The target was an HTH cro/C1-type domain-containing protein from Bacillota, and the sequence used here may represent only one domain of it. Domains of this family are typically compact bundles of helices that bind DNA. The binder was a nanobody, a single antibody domain that meets its target mainly through three loops, CDR1, CDR2 and CDR3. Residues in both chains are numbered sequentially along the sequences shown.

Target sequence: MKLDRIKLITEMARRRMTVVEMAKITGISRVTITNVRSGKSCSAAVGYAIAKALNMDPADLLETTED

The site under study combined helical and loop residues. One part ran from Lys24 to Thr32 and included the loop residues Gly27, Ile28 and Ser29. A second ran from Ser43 to Ala53 and was rich in small apolar residues, with Tyr48 and Lys52 among them. Met1, Pro58, Ala59 and Leu62 lay at the margin. The surface therefore offered shallow greasy patches beside polar groups able to hydrogen bond.

Starting nanobody sequence: QVQLQESGGGLVQAGGSLRLSCAASGNISGIFLMGWYRQAPGKERELVASILRGGLTFYADSVKGRFTISRDNAKNTVYLQMNSLKPEDTAVYYCAAGRESSFSGKWGSVSAMDYWGQGTQVTVSS

Backbone model:
Amino acid sequence: MKLDRIKLITEMARRRMTVVEMAKITGISRVTITNVRSGKSCSAAVGYAIAKALNMDPADLLETTED
Amino acid sequence: QVQLQESGGGLVQAGGSLRLSCAASGNISGIFLMGWYRQAPGKERELVASILRGGLTFYADSVKGRFTISRDNAKNTVYLQMNSLKPEDTAVYYCAAGRESSFSGKWGSVSAMDYWGQGTQVTVSS
């Protein structure tokens, strides 16, 4: 799956959450988070965890053209 | 690949408590998300609680304040402490785990999990 990279980057910036901080609270690797922020696909588990770290509904972070 | 071993289910009277355990084994290095789901007869499987390797927790509204999920990273085990149990909590409880890389391409809270336990029955009598 792909997340909306612009929304992801924006919502992390709003919360002043760095890639390092997100990796710490989720347990996801920094490499994976960096890849997702660049627009690469991720597992459903990764997408779920990122949304929860941002206190968002996972559906609100999906790329709108993503199946 | 990954095996999830559930324990702690059973029969309990309303108002009682149970503690579920789920131990993960196998190729667990990429597991960062674990949780508990439940399925009552005739209903869809639903999220109860989840916990990330980093410690962040999430609960369904129906169990907030009554259930607590915790994780022992050294033992790769998650626990669900269930207090103030109600007959409505009667269901098969499934442990589930999610991995950083997965071949699942579909979005959804149930489809977020890559591995499932066989389930343990929790029955709450009134």

In the starting model, the binder's Phe32 and Leu33 (CDR1) rested on the target's alanine-rich helix, CDR2 lay across Thr26, Gly27, Ala49, Lys52 and Ala53, and Glu100 and Trp107 (CDR3) reached Ser29 and the Met1 margin respectively. All structures and all verdicts below were computed; no affinity was measured, and whether any of these designs truly binds is unknown.

## Mutant 1: Glu100 and Trp107

This mutant carried tyrosine in place of Glu100 and serine in place of Trp107, both in CDR3. Against the target, the doubly edited form was predicted to perform far worse than the best design so far, which remained the starting nanobody. Glu100 had hydrogen bonded through its side chain to the side chain and backbone of the target's Ser29, while Trp107 had covered Met1, Tyr48, Pro58 and Leu62. The model found no reliable placement for either replacement. Serine is far too small to replace the apolar surface of tryptophan, which may have contributed, but the two edits were not separated.

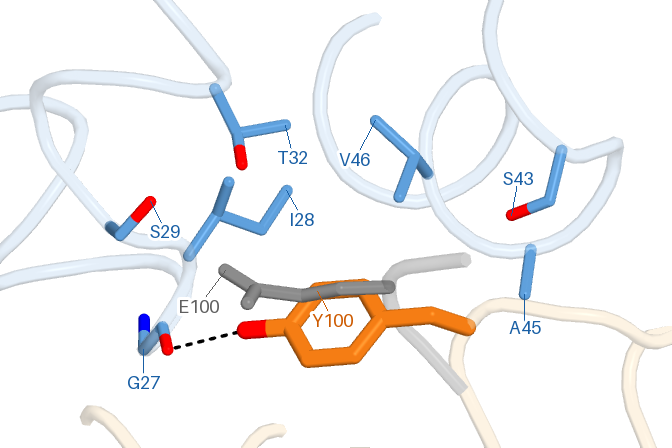
Tyrosine in place of Glu100, with the old side chain in gray, the new one in orange and target residues, including Ile28, Ser29 and Ser43, in blue. Only one of the repeated predictions is pictured each time, with dashes for its possible hydrogen bonds; a bond that most other predictions lack is treated as absent in the text.

## Mutant 2: Phe58

Here leucine took the place of Phe58, a CDR2 residue. The change seemed to hurt badly, by the model's prediction, and the starting nanobody was retained. Phe58 had lain against the target's Lys52, whose long aliphatic chain and positive charge can both pair well with an aromatic ring. Leucine is also apolar but has no ring, and no dependable pose was obtained with it. The loss of aromaticity is a plausible reason for the drop.

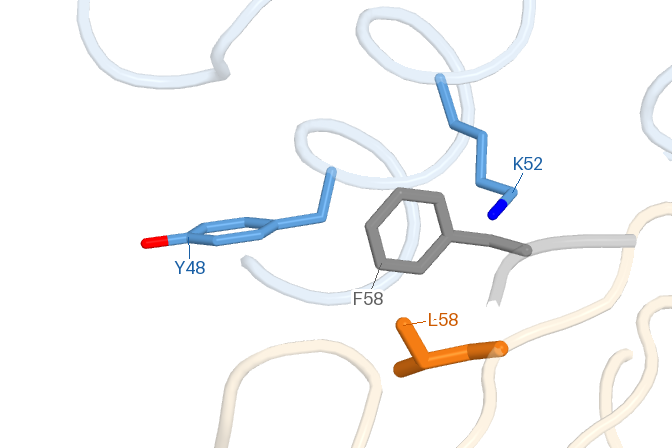
Leucine in place of Phe58, shown with Tyr48 and Lys52 of the target.

## Mutant 3: Phe32

Leucine replaced Phe32 in CDR1. The model suggested that this edit enhanced recognition of the target, and the leucine form became the best design so far. Phe32 had packed against the target's Ile28, Ala45, Val46 and Ala49. Leu32 kept the first three and exchanged Ala49 for Gly27. Elsewhere, the binder's Glu100 gained contact with Val46, while Trp107 lost its contact with Tyr48. A likely reason for the gain is that the smaller aliphatic side chain settled more easily among these small apolar residues.

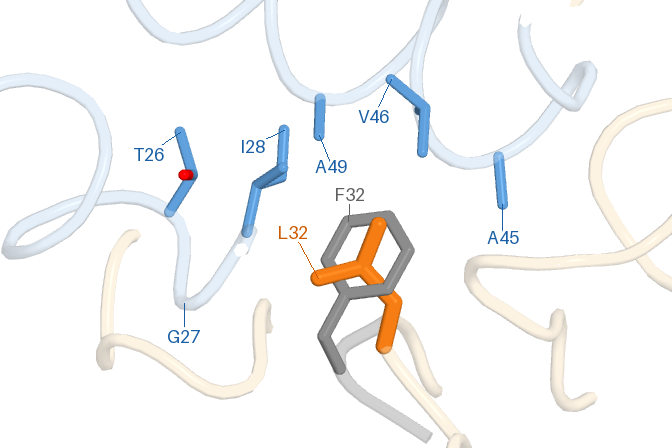
Leucine in place of Phe32, beside Gly27, Ile28, Ala45, Val46 and Ala49 of the target.

## Mutant 4: Leu32

Proline was then placed at the same position, replacing Leu32. With proline in place, predicted binding fell, and Leu32 was kept. Of the leucine's neighbors on the target, Pro32 still touched only Ile28; Gly27, Ala45 and Val46 were lost. The backbone hydrogen bond between the binder's Gly54 and the target's Thr26 also disappeared, although Glu100 gained contact with Thr32. Proline is apolar too, but smaller and more rigid than leucine, so it probably covered the patch less well.

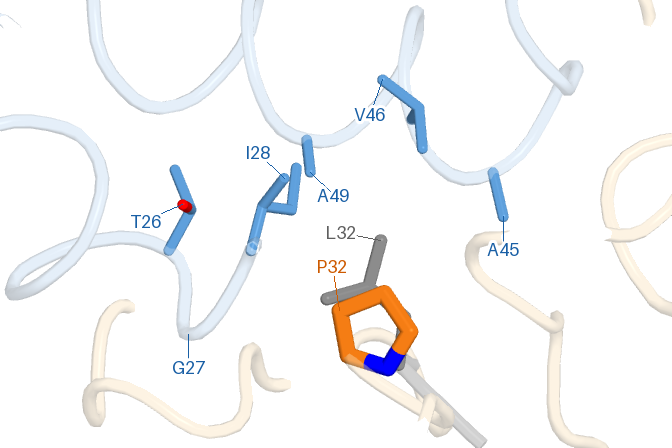
Proline in place of Leu32, with target residues Gly27, Ile28, Ala45 and Val46 among those drawn.

## Mutant 5: Phe58 revisited

This mutant put arginine in place of Phe58. Against the target, the arginine form was expected to perform far worse than the best design so far, and phenylalanine stayed. Arg58 gave up the packing on Lys52 and made only slight contact with Tyr48. Losses also appeared in CDR1, where Leu32 came away from Ala45 and Val46 and Leu33 from Ala45. New CDR3 contacts with the target's Ser43 and Ala45 did not compensate in the prediction. Arginine and Lys52 are both positively charged, so repulsion is a reasonable explanation.

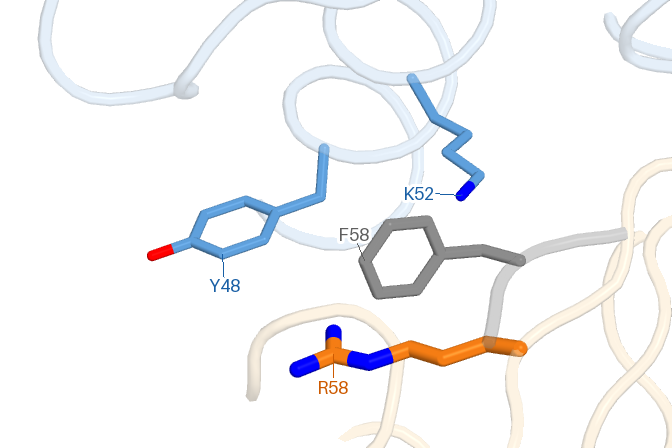
Arginine in place of Phe58, near Tyr48 and Lys52 of the target.

## Mutant 6: Glu100

Methionine replaced Glu100 in CDR3. The edit seemed to hurt, and the predicted loss was large; Glu100 was retained. In the best design so far, the glutamate side chain hydrogen bonded to the backbone and side chain of Ser29 and to Thr32, while also resting on Ile28 and Val46. Met100 preserved the apolar contacts and the backbone hydrogen bond to Ser43, but every side-chain hydrogen bond was gone. The comparison suggests that polar recognition of Ser29 and Thr32 mattered more here than greasy packing.

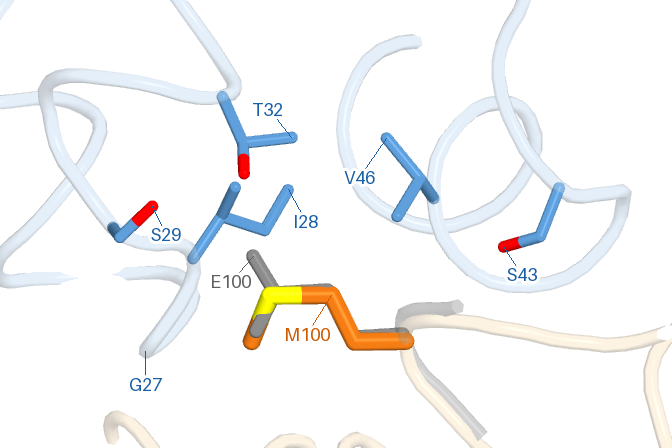
Methionine in place of Glu100, with Ile28, Ser29, Thr32, Ser43 and Val46 of the target drawn.

## Mutant 7: Ser111

Aspartate was introduced in place of Ser111, late in CDR3. The model suggested that this edit made little difference to recognition of the target, and Ser111 was kept. Both the serine and the aspartate lay at the edge of the interface, only grazing the target's Ala44. With so little contact before or after, even an added negative charge probably had little to act on.

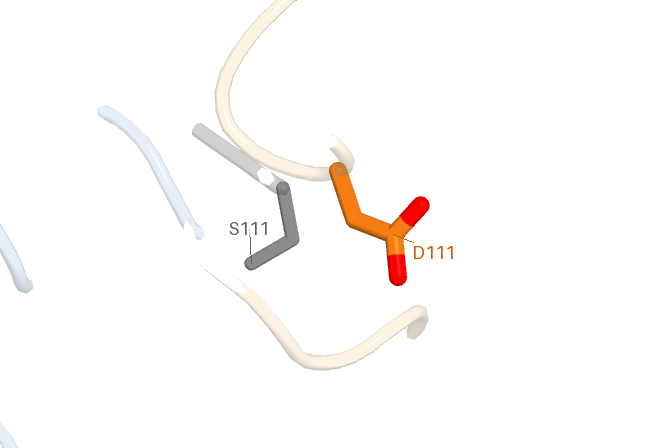
Aspartate in place of Ser111, where no target residue lies close enough to be drawn.

## Mutant 8: Gly55 and Ser101

Two edits were combined here: phenylalanine in place of Gly55 in CDR2, and asparagine in place of Ser101 in CDR3. With both in place, predicted binding fell sharply, so neither was carried forward. Gly55 had made slight contact with the target's Ile25, and Ser101 with Ser43. The model could not place either new residue reliably. Exchanging glycine for a large aromatic residue is the more drastic change and may have crowded the loop, but the pair cannot be divided on this evidence.

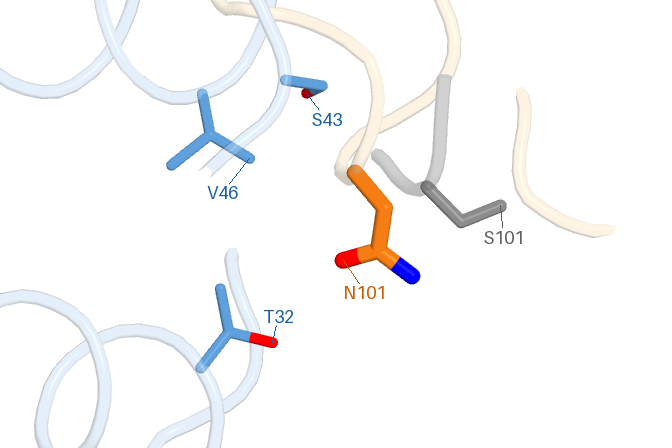
Asparagine in place of Ser101, laid onto the earlier design's pose near Thr32, Ser43 and Val46 of the target.

## Mutant 9: Lys106

Tyrosine replaced Lys106 in CDR3. Against the target, the tyrosine form was predicted to perform about on a par with the best design so far, which was left unchanged. Lys106 had made only marginal contact with Met1 and Ala44, and Tyr106 made no steady contact at all. The binder's Leu33 also lost its packing on Ala45, yet the overall prediction barely moved. The simplest inference is that the side chain at position 106 contributed little in this pose.

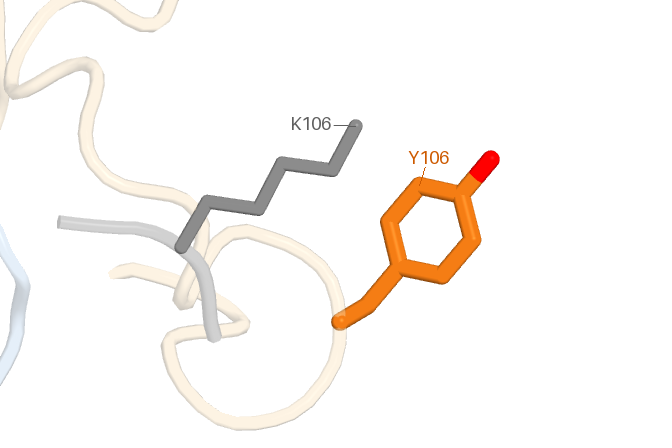
Tyrosine in place of Lys106, with the old binder laid onto the new pose and no target residue close enough to be drawn.

## Mutant 10: Gly54 and Ser102

This mutant joined tyrosine in place of Gly54 (CDR2) with methionine in place of Ser102 (CDR3). The combined change seemed to hurt severely in the prediction, and both original residues stayed. Gly54 had shared a backbone hydrogen bond with Thr26, which was replaced by packing of Tyr54 on Gly27. Met102 packed on Ser41 and Cys42, where Ser102 had only brushed Ser43. The new contacts thus accompanied a poorer result. Two bulky side chains may have disturbed the close approach of the loops, though their separate effects remain unknown.

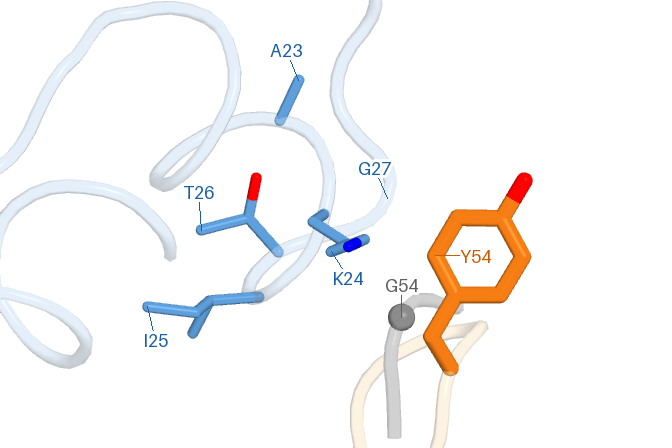
Tyrosine in place of Gly54, shown with Lys24, Ile25, Thr26 and Gly27 among the target residues.

## Mutant 11: Leu56 and Trp107

Isoleucine was placed at two positions, replacing Leu56 in CDR2 and Trp107 in CDR3. The model suggested that the pair strongly hindered recognition of the target, and neither edit was kept. Ile56 held the old contacts with Lys52 and Ala53 and added Thr26. Ile107, however, left Met1 and Leu62 for Ala45, Tyr48 and Ala49, and the whole pose shifted. Leu32 and Leu33 lost their packing on the alanine-rich helix. Isoleucine is much smaller than tryptophan and may not have anchored CDR3 in its former place, but the mutant did not isolate that edit.

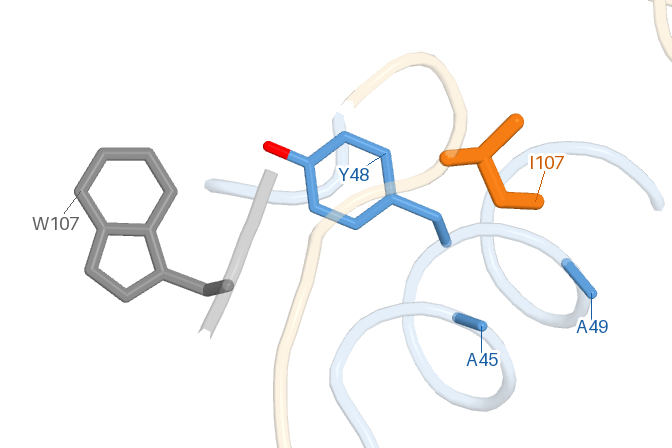
Isoleucine in place of Trp107, with the old binder laid onto the new pose beside Ala45, Tyr48 and Ala49 of the target.

## Mutant 12: Leu32 revisited

Tryptophan took the place of Leu32. With tryptophan in place, predicted binding fell by a large margin, and leucine remained. Leu32 had packed on Gly27, Ile28, Ala45 and Val46, whereas no trustworthy pose emerged for Trp32. Tryptophan is apolar, so greasiness alone was evidently not sufficient; its bulk was probably too great for this patch.

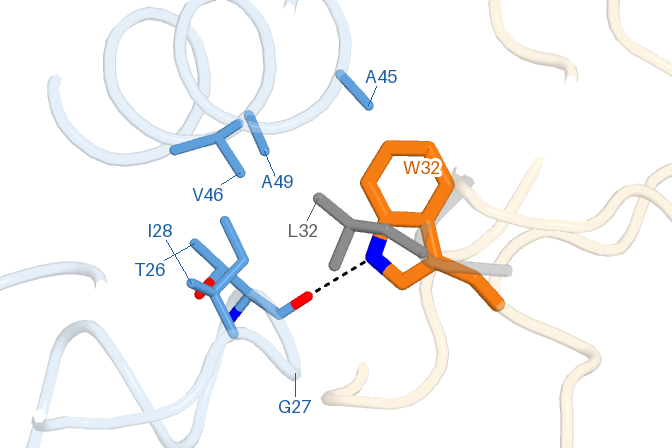
Tryptophan in place of Leu32, with Gly27, Ile28, Ala45 and Val46 among the target residues drawn.

## Mutant 13: Arg53

Glycine replaced Arg53 in CDR2. Against the target, the glycine form was predicted to perform worse than the best design so far, which was retained. The arginine side chain had packed on Gly27 and hydrogen bonded to its backbone. Gly53 instead formed a backbone hydrogen bond with Thr26, and the binder's Trp107 regained contact with Tyr48. These gains did not offset the loss in the model, plausibly because glycine has no side chain with which to reach Gly27.

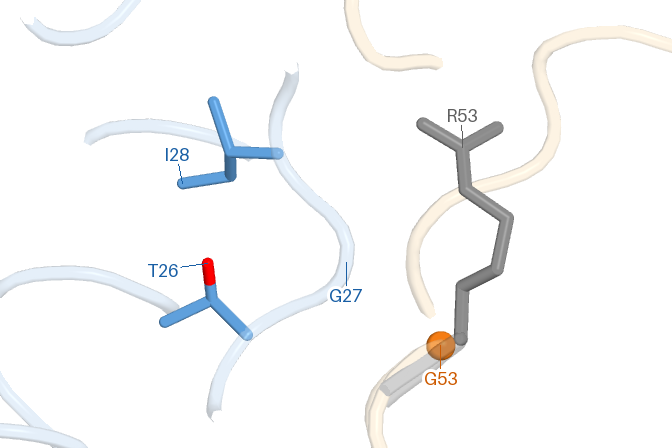
Glycine in place of Arg53, near Thr26, Gly27 and Ile28 of the target.

## Mutant 14: Arg53 and Ser111

Serine in place of Arg53 was combined with aspartate in place of Ser111. The two edits together seemed to hurt, according to the prediction, and were not carried forward. Ser53 only skimmed Thr26 and Gly27, without the arginine's packing or hydrogen bond. Asp111 stayed at the edge near Ala44, just as Ser111 had. Since aspartate at 111 had made little difference by itself in the same background, the decline more likely came from serine, whose short side chain reached less of the target.

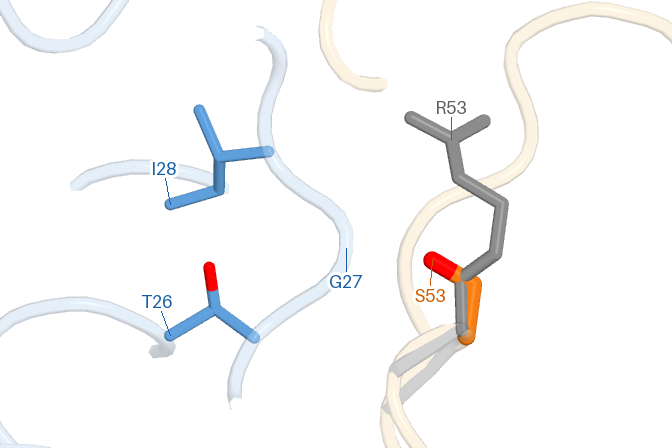
Serine in place of Arg53, with Thr26, Gly27 and Ile28 of the target drawn.

## Mutant 15: Ser102

Asparagine replaced Ser102 in CDR3. The model suggested that the edit left recognition of the target about the same, and Ser102 was kept. Serine had lightly touched Ser43; asparagine did likewise and also grazed Ala44. Glu100 gained packing on Thr32. These were small adjustments at a peripheral position, and the exchange of one polar, uncharged residue for another was probably too mild to matter.

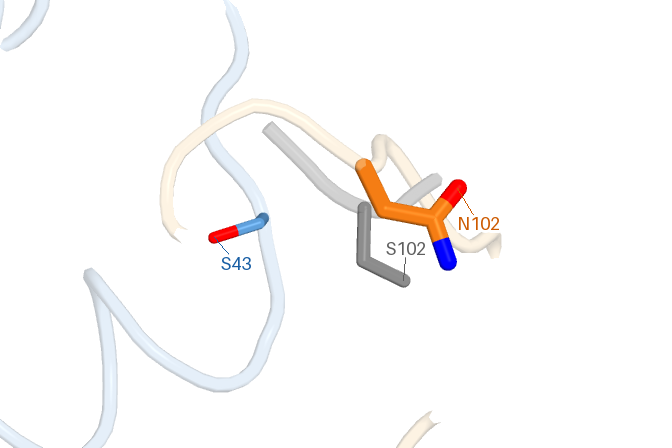
Asparagine in place of Ser102, near Ser43 of the target.

## Mutant 16: Arg53 and Arg99

Threonine replaced Arg53 in CDR2, while tyrosine replaced Arg99 in CDR3. With both edits in place, predicted binding fell, and the two arginines were retained. Thr53 made only faint contact with Thr26 and Gly27, losing the arginine's hydrogen bond to the Gly27 backbone. Tyr99 preserved the backbone hydrogen bond to Ser43, and Trp107 gained contact with Tyr48. The shorter side chain at 53 offers a likely explanation, but an effect of the edit at 99 cannot be excluded.

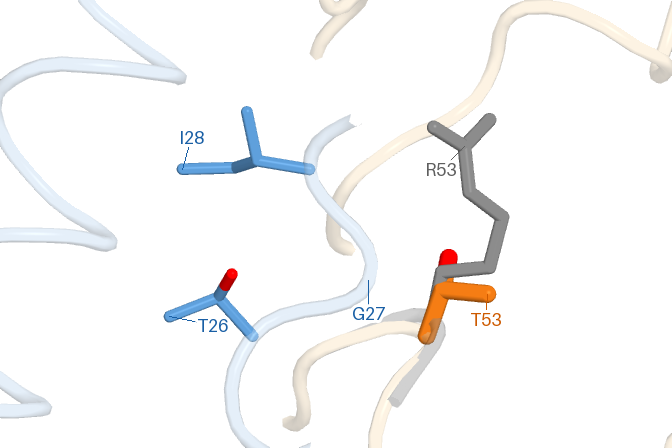
Threonine in place of Arg53, beside Thr26, Gly27 and Ile28 of the target.

## Mutant 17: Leu32 and Arg53

This mutant restored phenylalanine in place of Leu32 and placed glycine at Arg53. Against the target, the combination was predicted to perform far worse than the best design so far, and it was set aside. The packing of Leu32 on Gly27, Ile28, Ala45 and Val46 and the arginine's hold on Gly27 gave way to a model without a dependable pose. Each edit had a single-edit comparison: phenylalanine at 32 had ranked below leucine, and glycine at 53 below arginine. Weakening both neighboring contact areas at once probably left the binder poorly anchored.

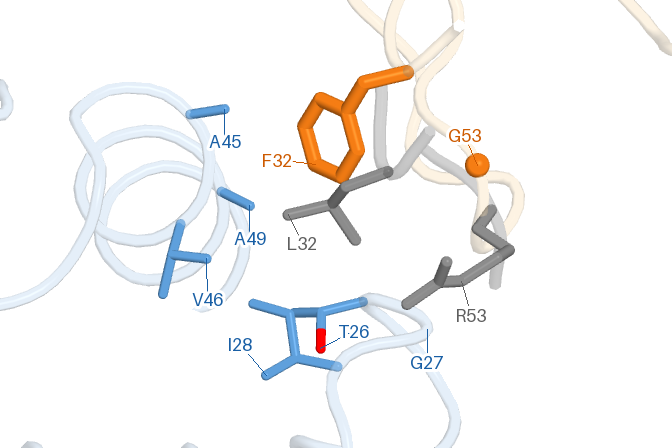
Phenylalanine in place of Leu32 and glycine in place of Arg53, with Thr26, Gly27, Ile28, Ala45 and Val46 among the target residues drawn.

## Mutant 18: Ser101 and Ser102

Arginine in place of Ser101 was paired with glycine in place of Ser102, both in CDR3. The double change seemed to help in the prediction, and this mutant became the best design so far. The contacts do not explain why. Ser101 had lightly touched Ser43, while Arg101 had no steady partner on the target; Gly102 grazed Ser43 much as Ser102 had. The benefit therefore belongs to the pair, and neither edit can be credited alone.

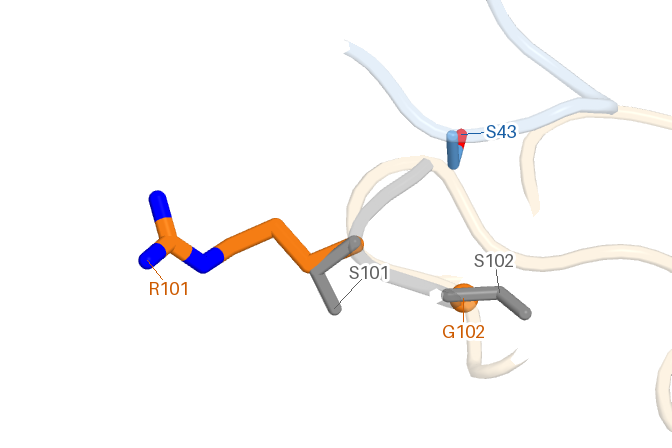
Arginine in place of Ser101 and glycine in place of Ser102, near Ser43 of the target.

## Mutant 19: Glu100 revisited

Glutamine replaced Glu100 in the new background. The model suggested that this edit hindered recognition of the target, and glutamate was kept. Gln100 retained packing on Ile28, side-chain hydrogen bonds to the Ser29 backbone and to Thr32, and the backbone hydrogen bond to Ser43. What it lost was the hydrogen bond to the Ser29 side chain. Glutamine is close to glutamate in size but uncharged, so the negative charge itself probably strengthened this polar contact.

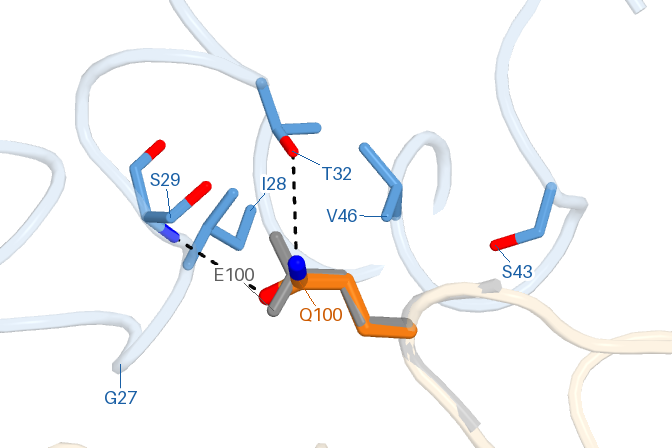
Glutamine in place of Glu100, with Ile28, Ser29, Thr32 and Ser43 among the target residues drawn.

## The final design

The best design overall was the mutant with arginine at 101 and glycine at 102, which also carried leucine at 32. It was predicted to be far better than the starting nanobody, with moderate confidence in its modelled interface.

Final nanobody sequence: QVQLQESGGGLVQAGGSLRLSCAASGNISGILLMGWYRQAPGKERELVASILRGGLTFYADSVKGRFTISRDNAKNTVYLQMNSLKPEDTAVYYCAAGRERGFSGKWGSVSAMDYWGQGTQVTVSS

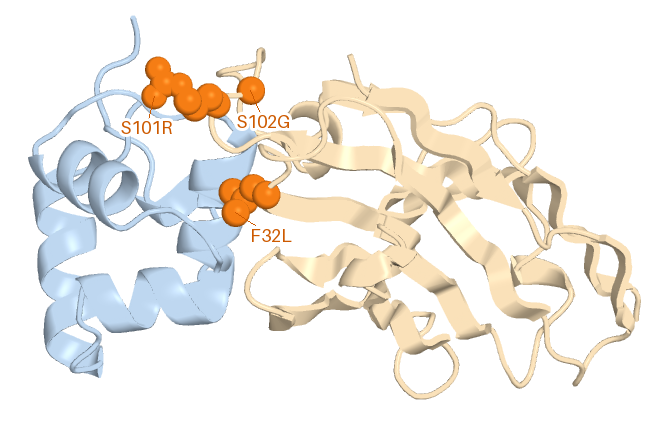
The whole final complex, with the target in pale blue, the binder in pale orange and the side chains that differ from the start as orange spheres.

## What this target wants from a binder

The predictions favored a binder that joined modest apolar packing to a few well-placed polar contacts. At position 32, facing Gly27, Ile28, Ala45 and Val46, they favored leucine: phenylalanine was weaker, proline lost much of the patch, and tryptophan was far worse. At position 58, phenylalanine suited Lys52 better than either leucine or arginine, which points to an aromatic side chain there and away from a positive charge.

Position 100 called for glutamate, which reached Ser29 and Thr32. Glutamine kept much of that network but still ranked lower, and methionine, which kept only the packing and the backbone bond, fell much further. At position 53, arginine was preferred for its hold on Gly27. Glycine was worse by itself, and serine and threonine were worse in combinations, the serine case being the clearer because its partner edit had been neutral alone.

Trp107 appeared to anchor CDR3 near Met1 and Leu62, and both mutants that lost it ranked far lower, but each carried a second edit. The same caution applies to bulky residues at Gly54 and Gly55, which are best avoided on present evidence without being proven harmful. Positions 106 and 111 tolerated the single changes tried, as did 102 with asparagine. The gain from arginine at 101 with glycine at 102 should be treated as a joint, unexplained effect. Leu33, Ser50 and Leu52 also contributed modelled contacts, to Ala45, to Tyr48, and to Thr26 and Ala49 respectively, but they were never varied, so their importance remains an open question.